# Substitutions in a nanobody against ribosomal protein bS6

The target is the bacterial small ribosomal subunit protein bS6.

Target sequence: MRKYEGMIIIDPKLEEEKIKEKIEDVKKIIEKKGKIEKIDEWGKRQLAYPIKKREEGYYLVIEFEADGSVIQDLRKHMDIGTDYLRYMFIRR

Starting nanobody, numbered sequentially along the chain: DVQLVESGGGVVQPGGSLRLSCVASGYTFSHSAVGWYRQAPGKEREKVAHIWSPSDTYYADSAKGRFTISRDESKNTVYLQMNSLRPEDTAAYYCRALDPERFRMYWGQGTLVTVSS

The two are predicted to dock like this:
Amino acid sequence: MRKYEGMIIIDPKLEEEKIKEKIEDVKKIIEKKGKIEKIDEWGKRQLAYPIKKREEGYYLVIEFEADGSVIQDLRKHMDIGTDYLRYMFIRR
Amino acid sequence: DVQLVESGGGVVQPGGSLRLSCVASGYTFSHSAVGWYRQAPGKEREKVAHIWSPSDTYYADSAKGRFTISRDESKNTVYLQMNSLRPEDTAAYYCRALDPERFRMYWGQGTLVTVSS
Repeated sequence: MRKYEGMIIIDPKLEEEKIKEKIEDVKKIIEKKGKIEKIDEWGKRQLAYPIKKREEGYYLVIEFEADGSVIQDLRKHMDIGTDYLRYMFIRR
Repeated sequence: DVQLVESGGGVVQPGGSLRLSCVASGYTFSHSAVGWYRQAPGKEREKVAHIWSPSDTYYADSAKGRFTISRDESKNTVYLQMNSLRPEDTAAYYCRALDPERFRMYWGQGTLVTVSS
């Protein structure tokens, strides 16, 4: 297992309840094969440039332990649809 | 290269005050979110505060009413003013920046705060 940090931007036009649901989706994927260390909701903020026609984004920072396969699972999940605007993961 | 450098830590008596600074080199904080975190010996790291703008700040319950986060864009610096310090505030304090333009995150190396009689 490896330690990771992720920054995820969620569509800010989603209702608050839906944003929570998208955060839970990420947590469930990680928890299948890993452990969450910390979830840090930084909240809604203006983007430096538009992403998928959005001028704002909901920033989520997450720290976790997992195998690299979880990173692939997260990417597959977040690449479907438009609810996740952007993401990145860094191995610690 | 990007670096965040904390300073202002030290030893202070209970009830005292310290002002921590986080200075960036290699990029400008403008439009960045900056947070302060701390880790006491044997404890997990916890967020203390973060700032997007002067009107968009967050404080953990342990910091509310005692700590103030602020930024001075002319000096490319974020501050944490810590008042009414208690022994339980003893920790290494770290700044963290979220850079939305580069889509990157950075950590400083930390500054030590000791509150003791």

All structures and changes in binding described here come from prediction, and none from measurement.

## A33V

The binder bearing A33V is predicted to stick to the target less well than its parent, the starting design. A33, in CDR1, packs against the target's W42. Valine adds branching close to the backbone, which may crowd that ring, but the mutant has no reliable modelled pose in which to check. The parent keeps A33.

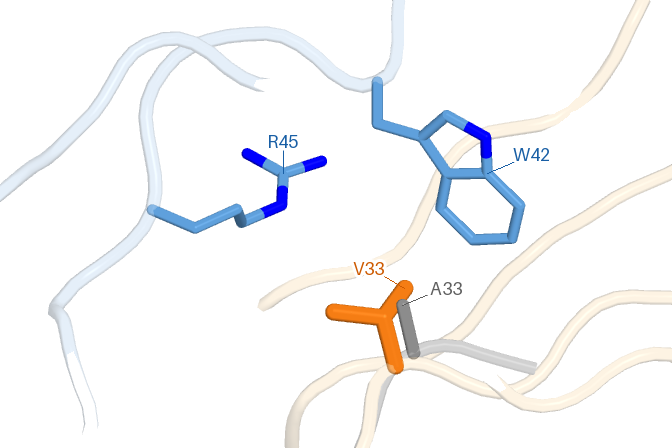
A33V beside target W42 and R45, with the old side chain gray, the new one orange and target residues blue. In every panel, a dashed line is a polar contact in that particular model; the text follows the consensus of the predictions, so the two can differ.

## A33S, P100G and F103I

Together, A33S, P100G and F103I produce much looser predicted binding than the parent. A33 rests on target W42, while in CDR3, P100 grazes target A48 and Y59, and F103 spreads across target M7, I9, R86, Y87 and M88. Isoleucine may cover that patch poorly, glycine loosens the loop, and serine brings polarity to an aromatic contact. The mutant's placement is uncertain and the effects cannot be separated, so all are dropped.

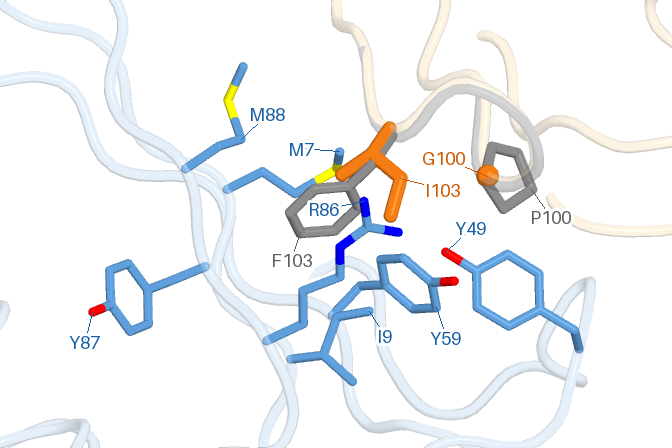
F103I and P100G laid onto the parent's pose, near target M7, I9, Y59, Y87 and M88.

## A33R

If A33R is engineered into this binder, the target is expected to find it a looser partner. A long, charged side chain replaces the methyl group against target W42, and no dependable pose emerges. Arginine can stack on tryptophan, but it needs room. Taken with valine, this suggests a tight space best filled by alanine, which stays.

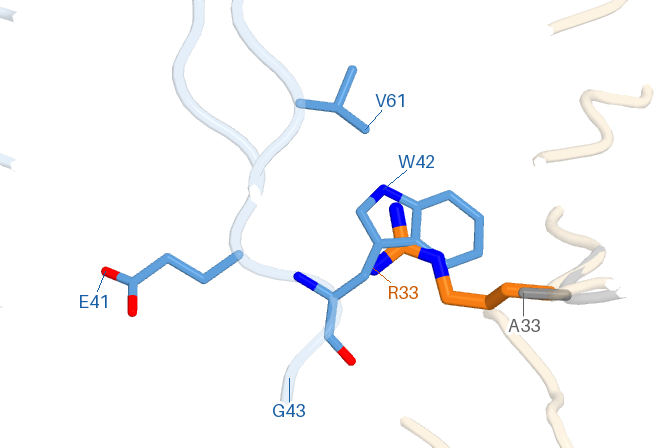
A33R laid onto the parent's pose, near target E41, W42, G43 and V61.

## M105L

With M105L, the binder is expected to bind more tightly. M105, in CDR3, packs on target strand residues E5, G6, M7 and V61, and leucine keeps these contacts except for G6. Nearby, binder R96 gains a salt bridge to target D40, and binder L98 shifts from target V61 to Y59. Leucine is hydrophobic like methionine but less flexible, so it may cost less to settle in place. This mutant becomes the parent.

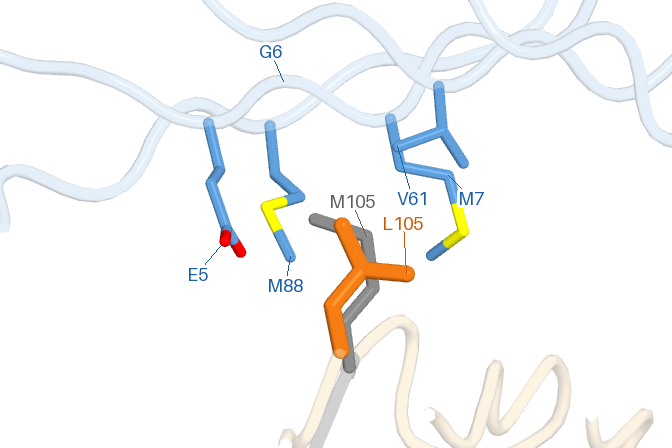
M105L among target E5, G6, M7, V61 and M88.

## G35H, R96Y and D99S

On combining G35H, R96Y and D99S, predicted binding suffers badly. In the parent, G35 of CDR1 lightly brushes target W42, and D99 of CDR3 brushes target M7. R96, also in CDR3, forms salt bridges with target E5, D40 and E63, which neutral tyrosine cannot supply. That loss is a plausible cause, as is the bulk of histidine, but the mutant cannot be placed reliably and no substitution is tested alone. None is kept.

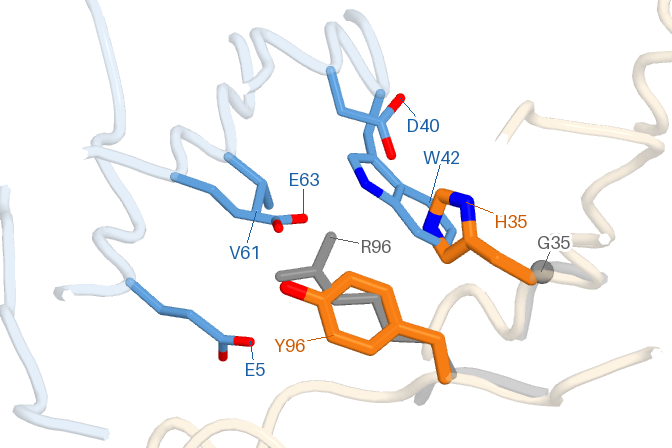
R96Y and G35H laid onto the parent's pose, near target E5, D40, W42, V61 and E63.

## D56W, R104H and L105V

The binder bearing D56W, R104H and L105V is predicted to stick far less well than the parent. D56, in CDR2, only skims target R45, and R104, in CDR3, skims target M7 and M88. L105 is more closely engaged, against target E5, M7 and V61. Shorter valine might leave a gap there, though the large tryptophan or the histidine could also interfere. Without a trustworthy pose the cause stays open, and the parent stands.

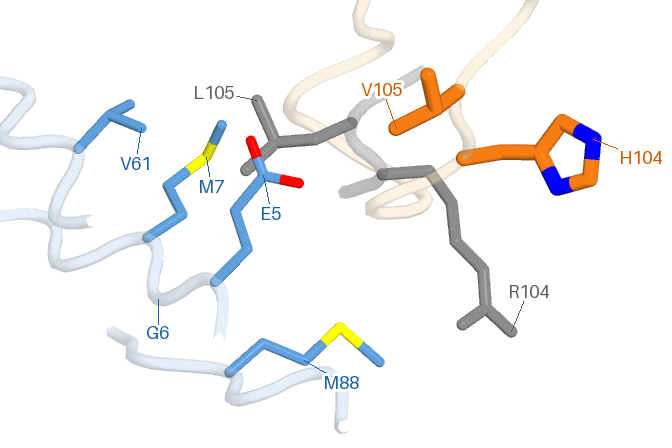
L105V and R104H near target E5, G6, M7, V61 and M88.

## D99G

Compared with the parent, D99G produces much looser predicted binding and no settled pose. The contacts do not explain this, since D99 makes only glancing contact with target M7. Aspartate may help hold CDR3 in shape, whereas glycine allows many more backbone conformations. A residue can evidently matter while hardly meeting the target, and D99 stays.

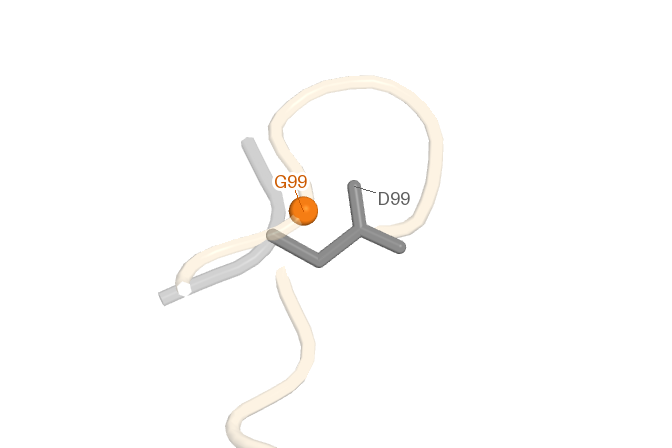
D99G, with no target residue close enough to be drawn.

## W52F

If W52F is built into the binder, the target is predicted to find it a looser partner. W52, in CDR2, packs on target W42, R45 and Y59 and makes a hydrogen bond to the backbone of W42. Phenylalanine still meets W42 and R45, but it loses Y59 and has no ring NH to donate. The smaller surface and missing bond probably account for the decline, and W52 is retained.

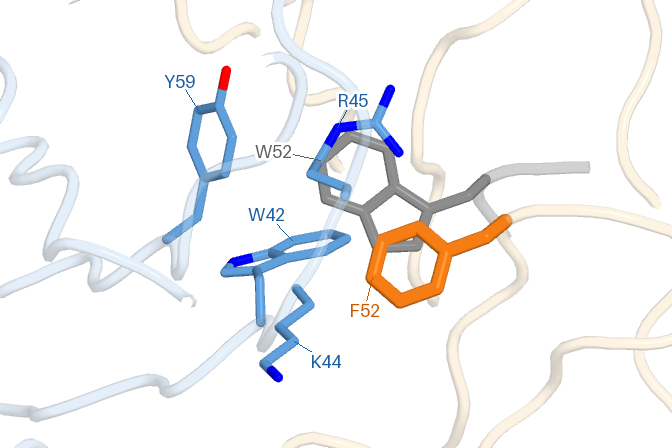
W52F beside target W42, K44, R45 and Y59.

## D56S, P100L and R104G

With D56S, P100L and R104G, the binder is expected to bind more tightly. Each new residue meets the same partners as the old: S56 skims target R45, L100 packs on target Y59, and G104 skims target M7 and M88. Elsewhere, binder L98 returns from target Y59 to V61, and binder L105 picks up target G6. Binder R96 loses its bridge to target D40, and binder E101 leaves target A48.

Removing proline and introducing glycine may let CDR3 settle more comfortably, although no single substitution can take the credit. All three pass into the new parent.

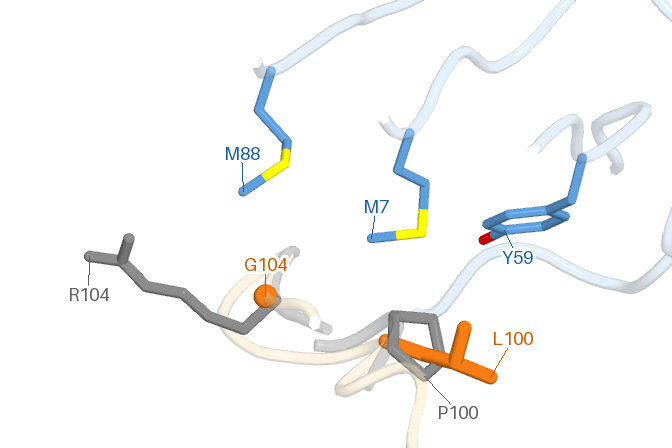
P100L and R104G near target M7, Y59 and M88.

## L105F

In the case of L105F, predicted binding suffers. In the current parent, L105 packs on target E5, G6, M7, V61 and M88. Phenylalanine reaches target I90 but gives up V61, while keeping the rest. Both side chains are hydrophobic, so the difference probably lies in shape, with the flat ring fitting less snugly. Leucine remains.

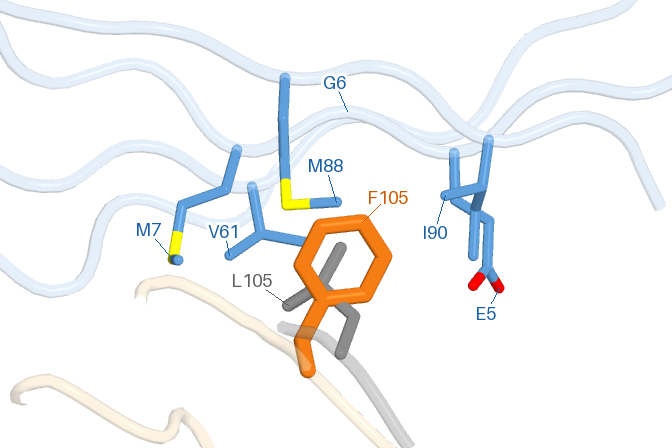
L105F among target E5, G6, M7, V61, M88 and I90.

## L105K

The binder bearing L105K is predicted to stick far less well than the parent, and its position on the target is uncertain. Lysine might look like a partner for target E5, but leucine also lies against the nonpolar target residues M7, V61 and M88. Burying a charge among them would mean stripping away its water, a likely reason for the drop. The substitution is discarded.

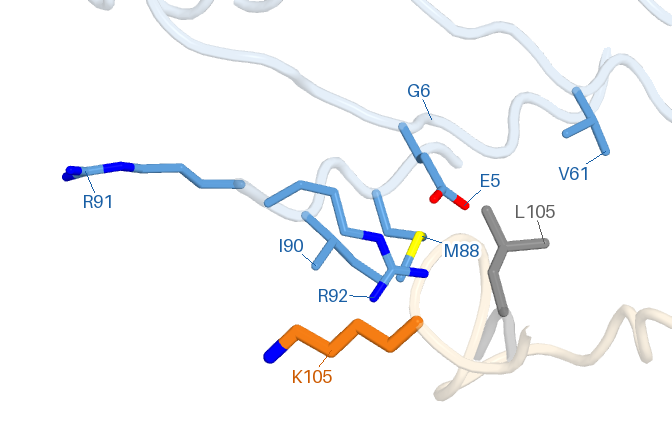
L105K laid onto the parent's pose, near target E5, G6, V61, M88 and I90.

## H50I

Relative to the parent, H50I produces much looser predicted binding. Histidine and isoleucine both pack on target W42 from this CDR2 position, but their neighbours respond differently. With isoleucine, the binder's framework Y37 gains contact with W42, its framework K47 loses that contact, and its W52 loses the hydrogen bond to the W42 backbone. The flat histidine ring may organize this cluster in a way that a branched side chain cannot. H50 stays.

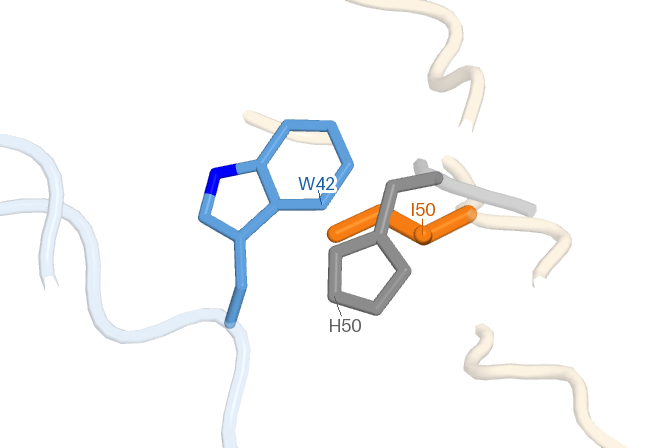
H50I against target W42.

## L98P, L100A and L105I

If L98P, L100A and L105I are engineered in together, the target is expected to find the binder a far looser partner. Each removes a CDR3 leucine that packs on the target: L98 on M7, W42 and V61, L100 on Y59, and L105 on the patch around M7 and M88. Proline constrains the backbone, alanine shortens the reach, and isoleucine moves the branch point. Any could contribute, and no reliable pose is available to distinguish them. The leucines are kept.

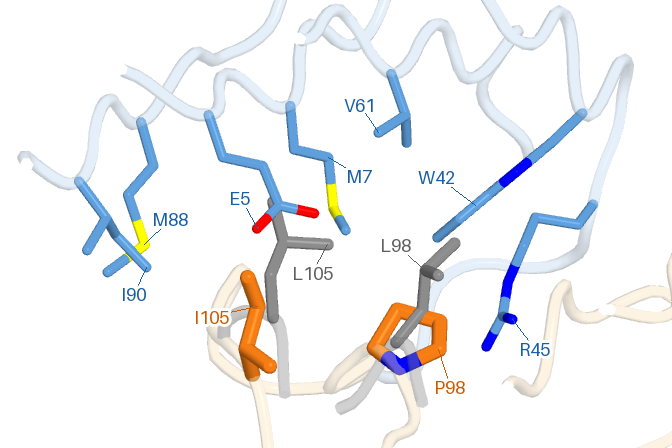
L105I and L98P near target E5, M7, W42, V61 and M88.

## L98F

With L98F, the binder is expected to bind much less tightly. Phenylalanine retains leucine's contacts with target M7, W42 and V61 and adds Y59. However, binder K47 stops packing on target D40, and binder L105 loses target G6. The larger ring may wedge the surfaces apart, so that an added local contact comes at the expense of the overall fit. The parent keeps L98.

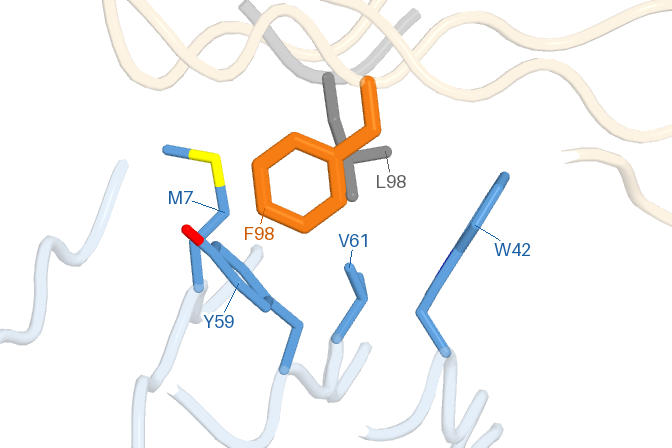
L98F among target M7, W42, Y59 and V61.

## R102G

As for R102G, predicted binding improves. Neither arginine nor glycine at this CDR3 position makes a steady contact with the target, so the contacts offer no explanation. Glycine might ease a turn beside the binder's F103, or the loss of a positive charge might help near the target's arginines, but both ideas are conjecture. The mutant becomes the parent.

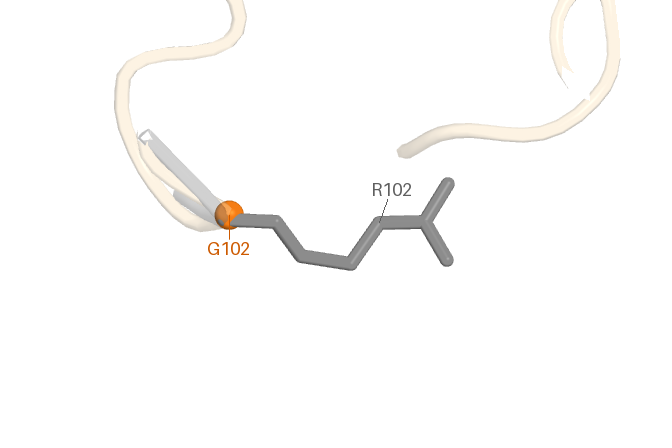
R102G, with no target residue near enough to be shown.

## G35S

The binder bearing G35S is predicted to stick far less well than the parent. G35 only just reaches target W42, and the serine mutant has no dependable pose. Even a small side chain may intrude on the space that the tryptophan or neighbouring binder residues need. Glycine is retained.

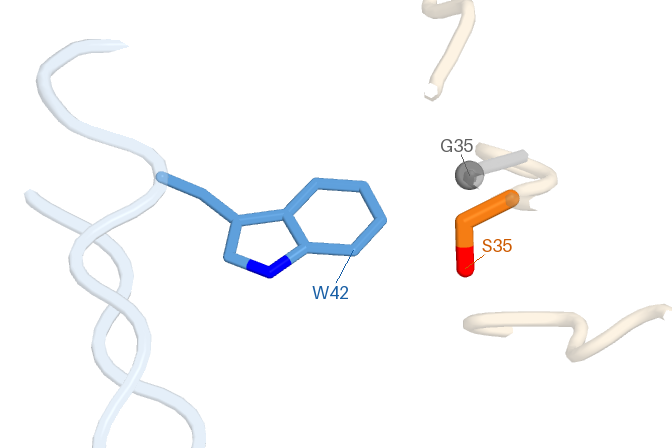
G35S beside target W42.

## L98Y

Set against the parent, L98Y produces much looser predicted binding, with no convincing placement on the target. Tyrosine brings a ring and a polar hydroxyl to the nonpolar site that leucine occupies between target M7, W42 and V61. Since phenylalanine also fares poorly, bulk is a likelier common cause than the hydroxyl. L98 stays.

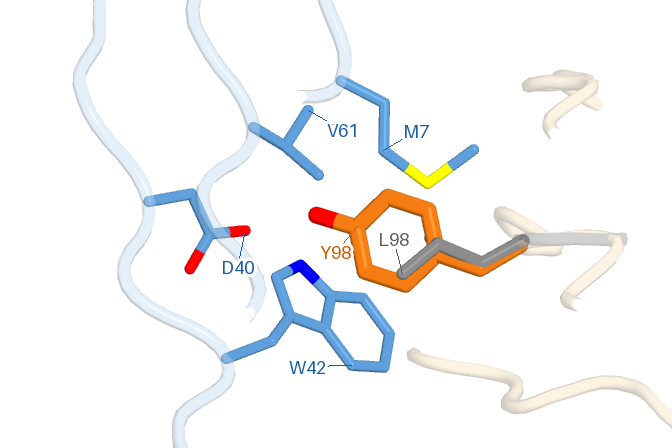
L98Y laid onto the parent's pose, near target M7, D40, W42 and V61.

## D99I, G104L and L105I

If D99I, G104L and L105I are introduced, the target is predicted to find the binder a much looser partner. D99 and G104 lie lightly against target M7, with G104 also near M88, while L105 packs on both. The substitutions remove a possible loop support, add bulk and reshape a packing residue all at once. The pose is unreliable and their shares are unknown, so none is carried forward.

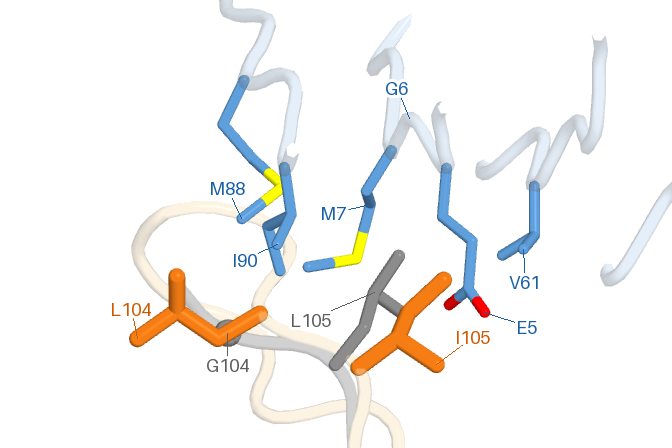
L105I and G104L laid onto the parent's pose, near target E5, M7, V61, M88 and I90.

## G35M

With G35M, the binder is expected to bind far less tightly, and again it cannot be placed with confidence. Methionine could in principle pack well on target W42, which glycine merely brushes. Yet small, polar serine and long, nonpolar methionine give similar outcomes, as does the combination containing histidine. The simplest inference is that there is no room for a side chain, and G35 remains.

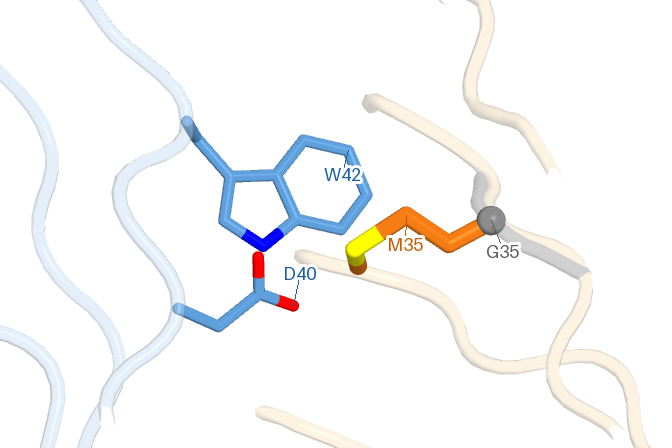
G35M laid onto the parent's pose, near target D40 and W42.

## The resulting design

The best design overall carries D56S, P100L, R102G, R104G and M105L. It has a confidently modelled interface and is predicted to bind far better than the starting nanobody.

Its sequence is: DVQLVESGGGVVQPGGSLRLSCVASGYTFSHSAVGWYRQAPGKEREKVAHIWSPSSTYYADSAKGRFTISRDESKNTVYLQMNSLRPEDTAAYYCRALDLEGFGLYWGQGTLVTVSS

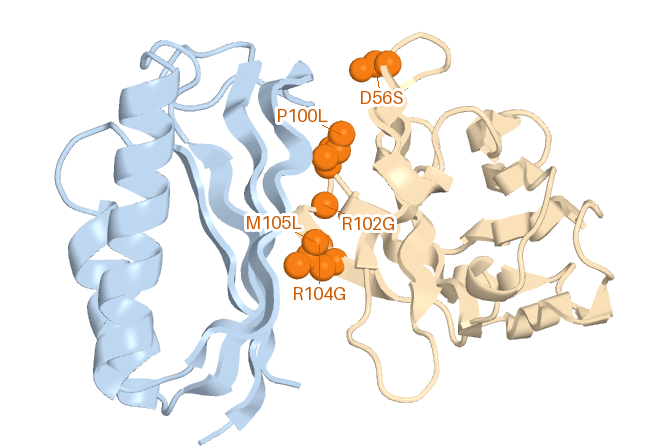
The whole final complex, with the target pale blue, the binder pale orange and the side chains that differ from the start as orange spheres.

## What bS6 wants from a binder

The predictions favor a close fit around target W42. On the binder, that means small residues at A33 and G35, a histidine at 50, and the broad ring of W52, which also reaches target R45 and Y59. Enlarging 33 or 35, or replacing H50 with isoleucine or W52 with phenylalanine, weakens predicted binding.

Across the target's nonpolar strand surface, the predictions favor leucine at binder positions 98 and 105, packed against target M7 and V61. Aromatic rings are disfavored at both, as is lysine at 105. Binder F103 covers the adjoining patch that includes target I9, Y87 and M88, and binder L100 rests on target Y59, although neither position is varied alone.

Polar contacts complete the modelled interface. Binder R96 pairs with target E5 and E63. From the binder's framework, R45 pairs with target E63, K47 with D40 and E44 with K38, while Y37 and W107 make hydrogen bonds to target D40 and E5, respectively. These suggest keeping complementary charges and hydrogen bond donors, though their individual contributions are untested.

Finally, the predictions favor aspartate over glycine at binder position 99 and glycine over arginine at 102, perhaps through the shape of CDR3. A residue with little or no target contact should not be assumed free to change, and a bulkier side chain that reaches a new neighbour can still fit less well.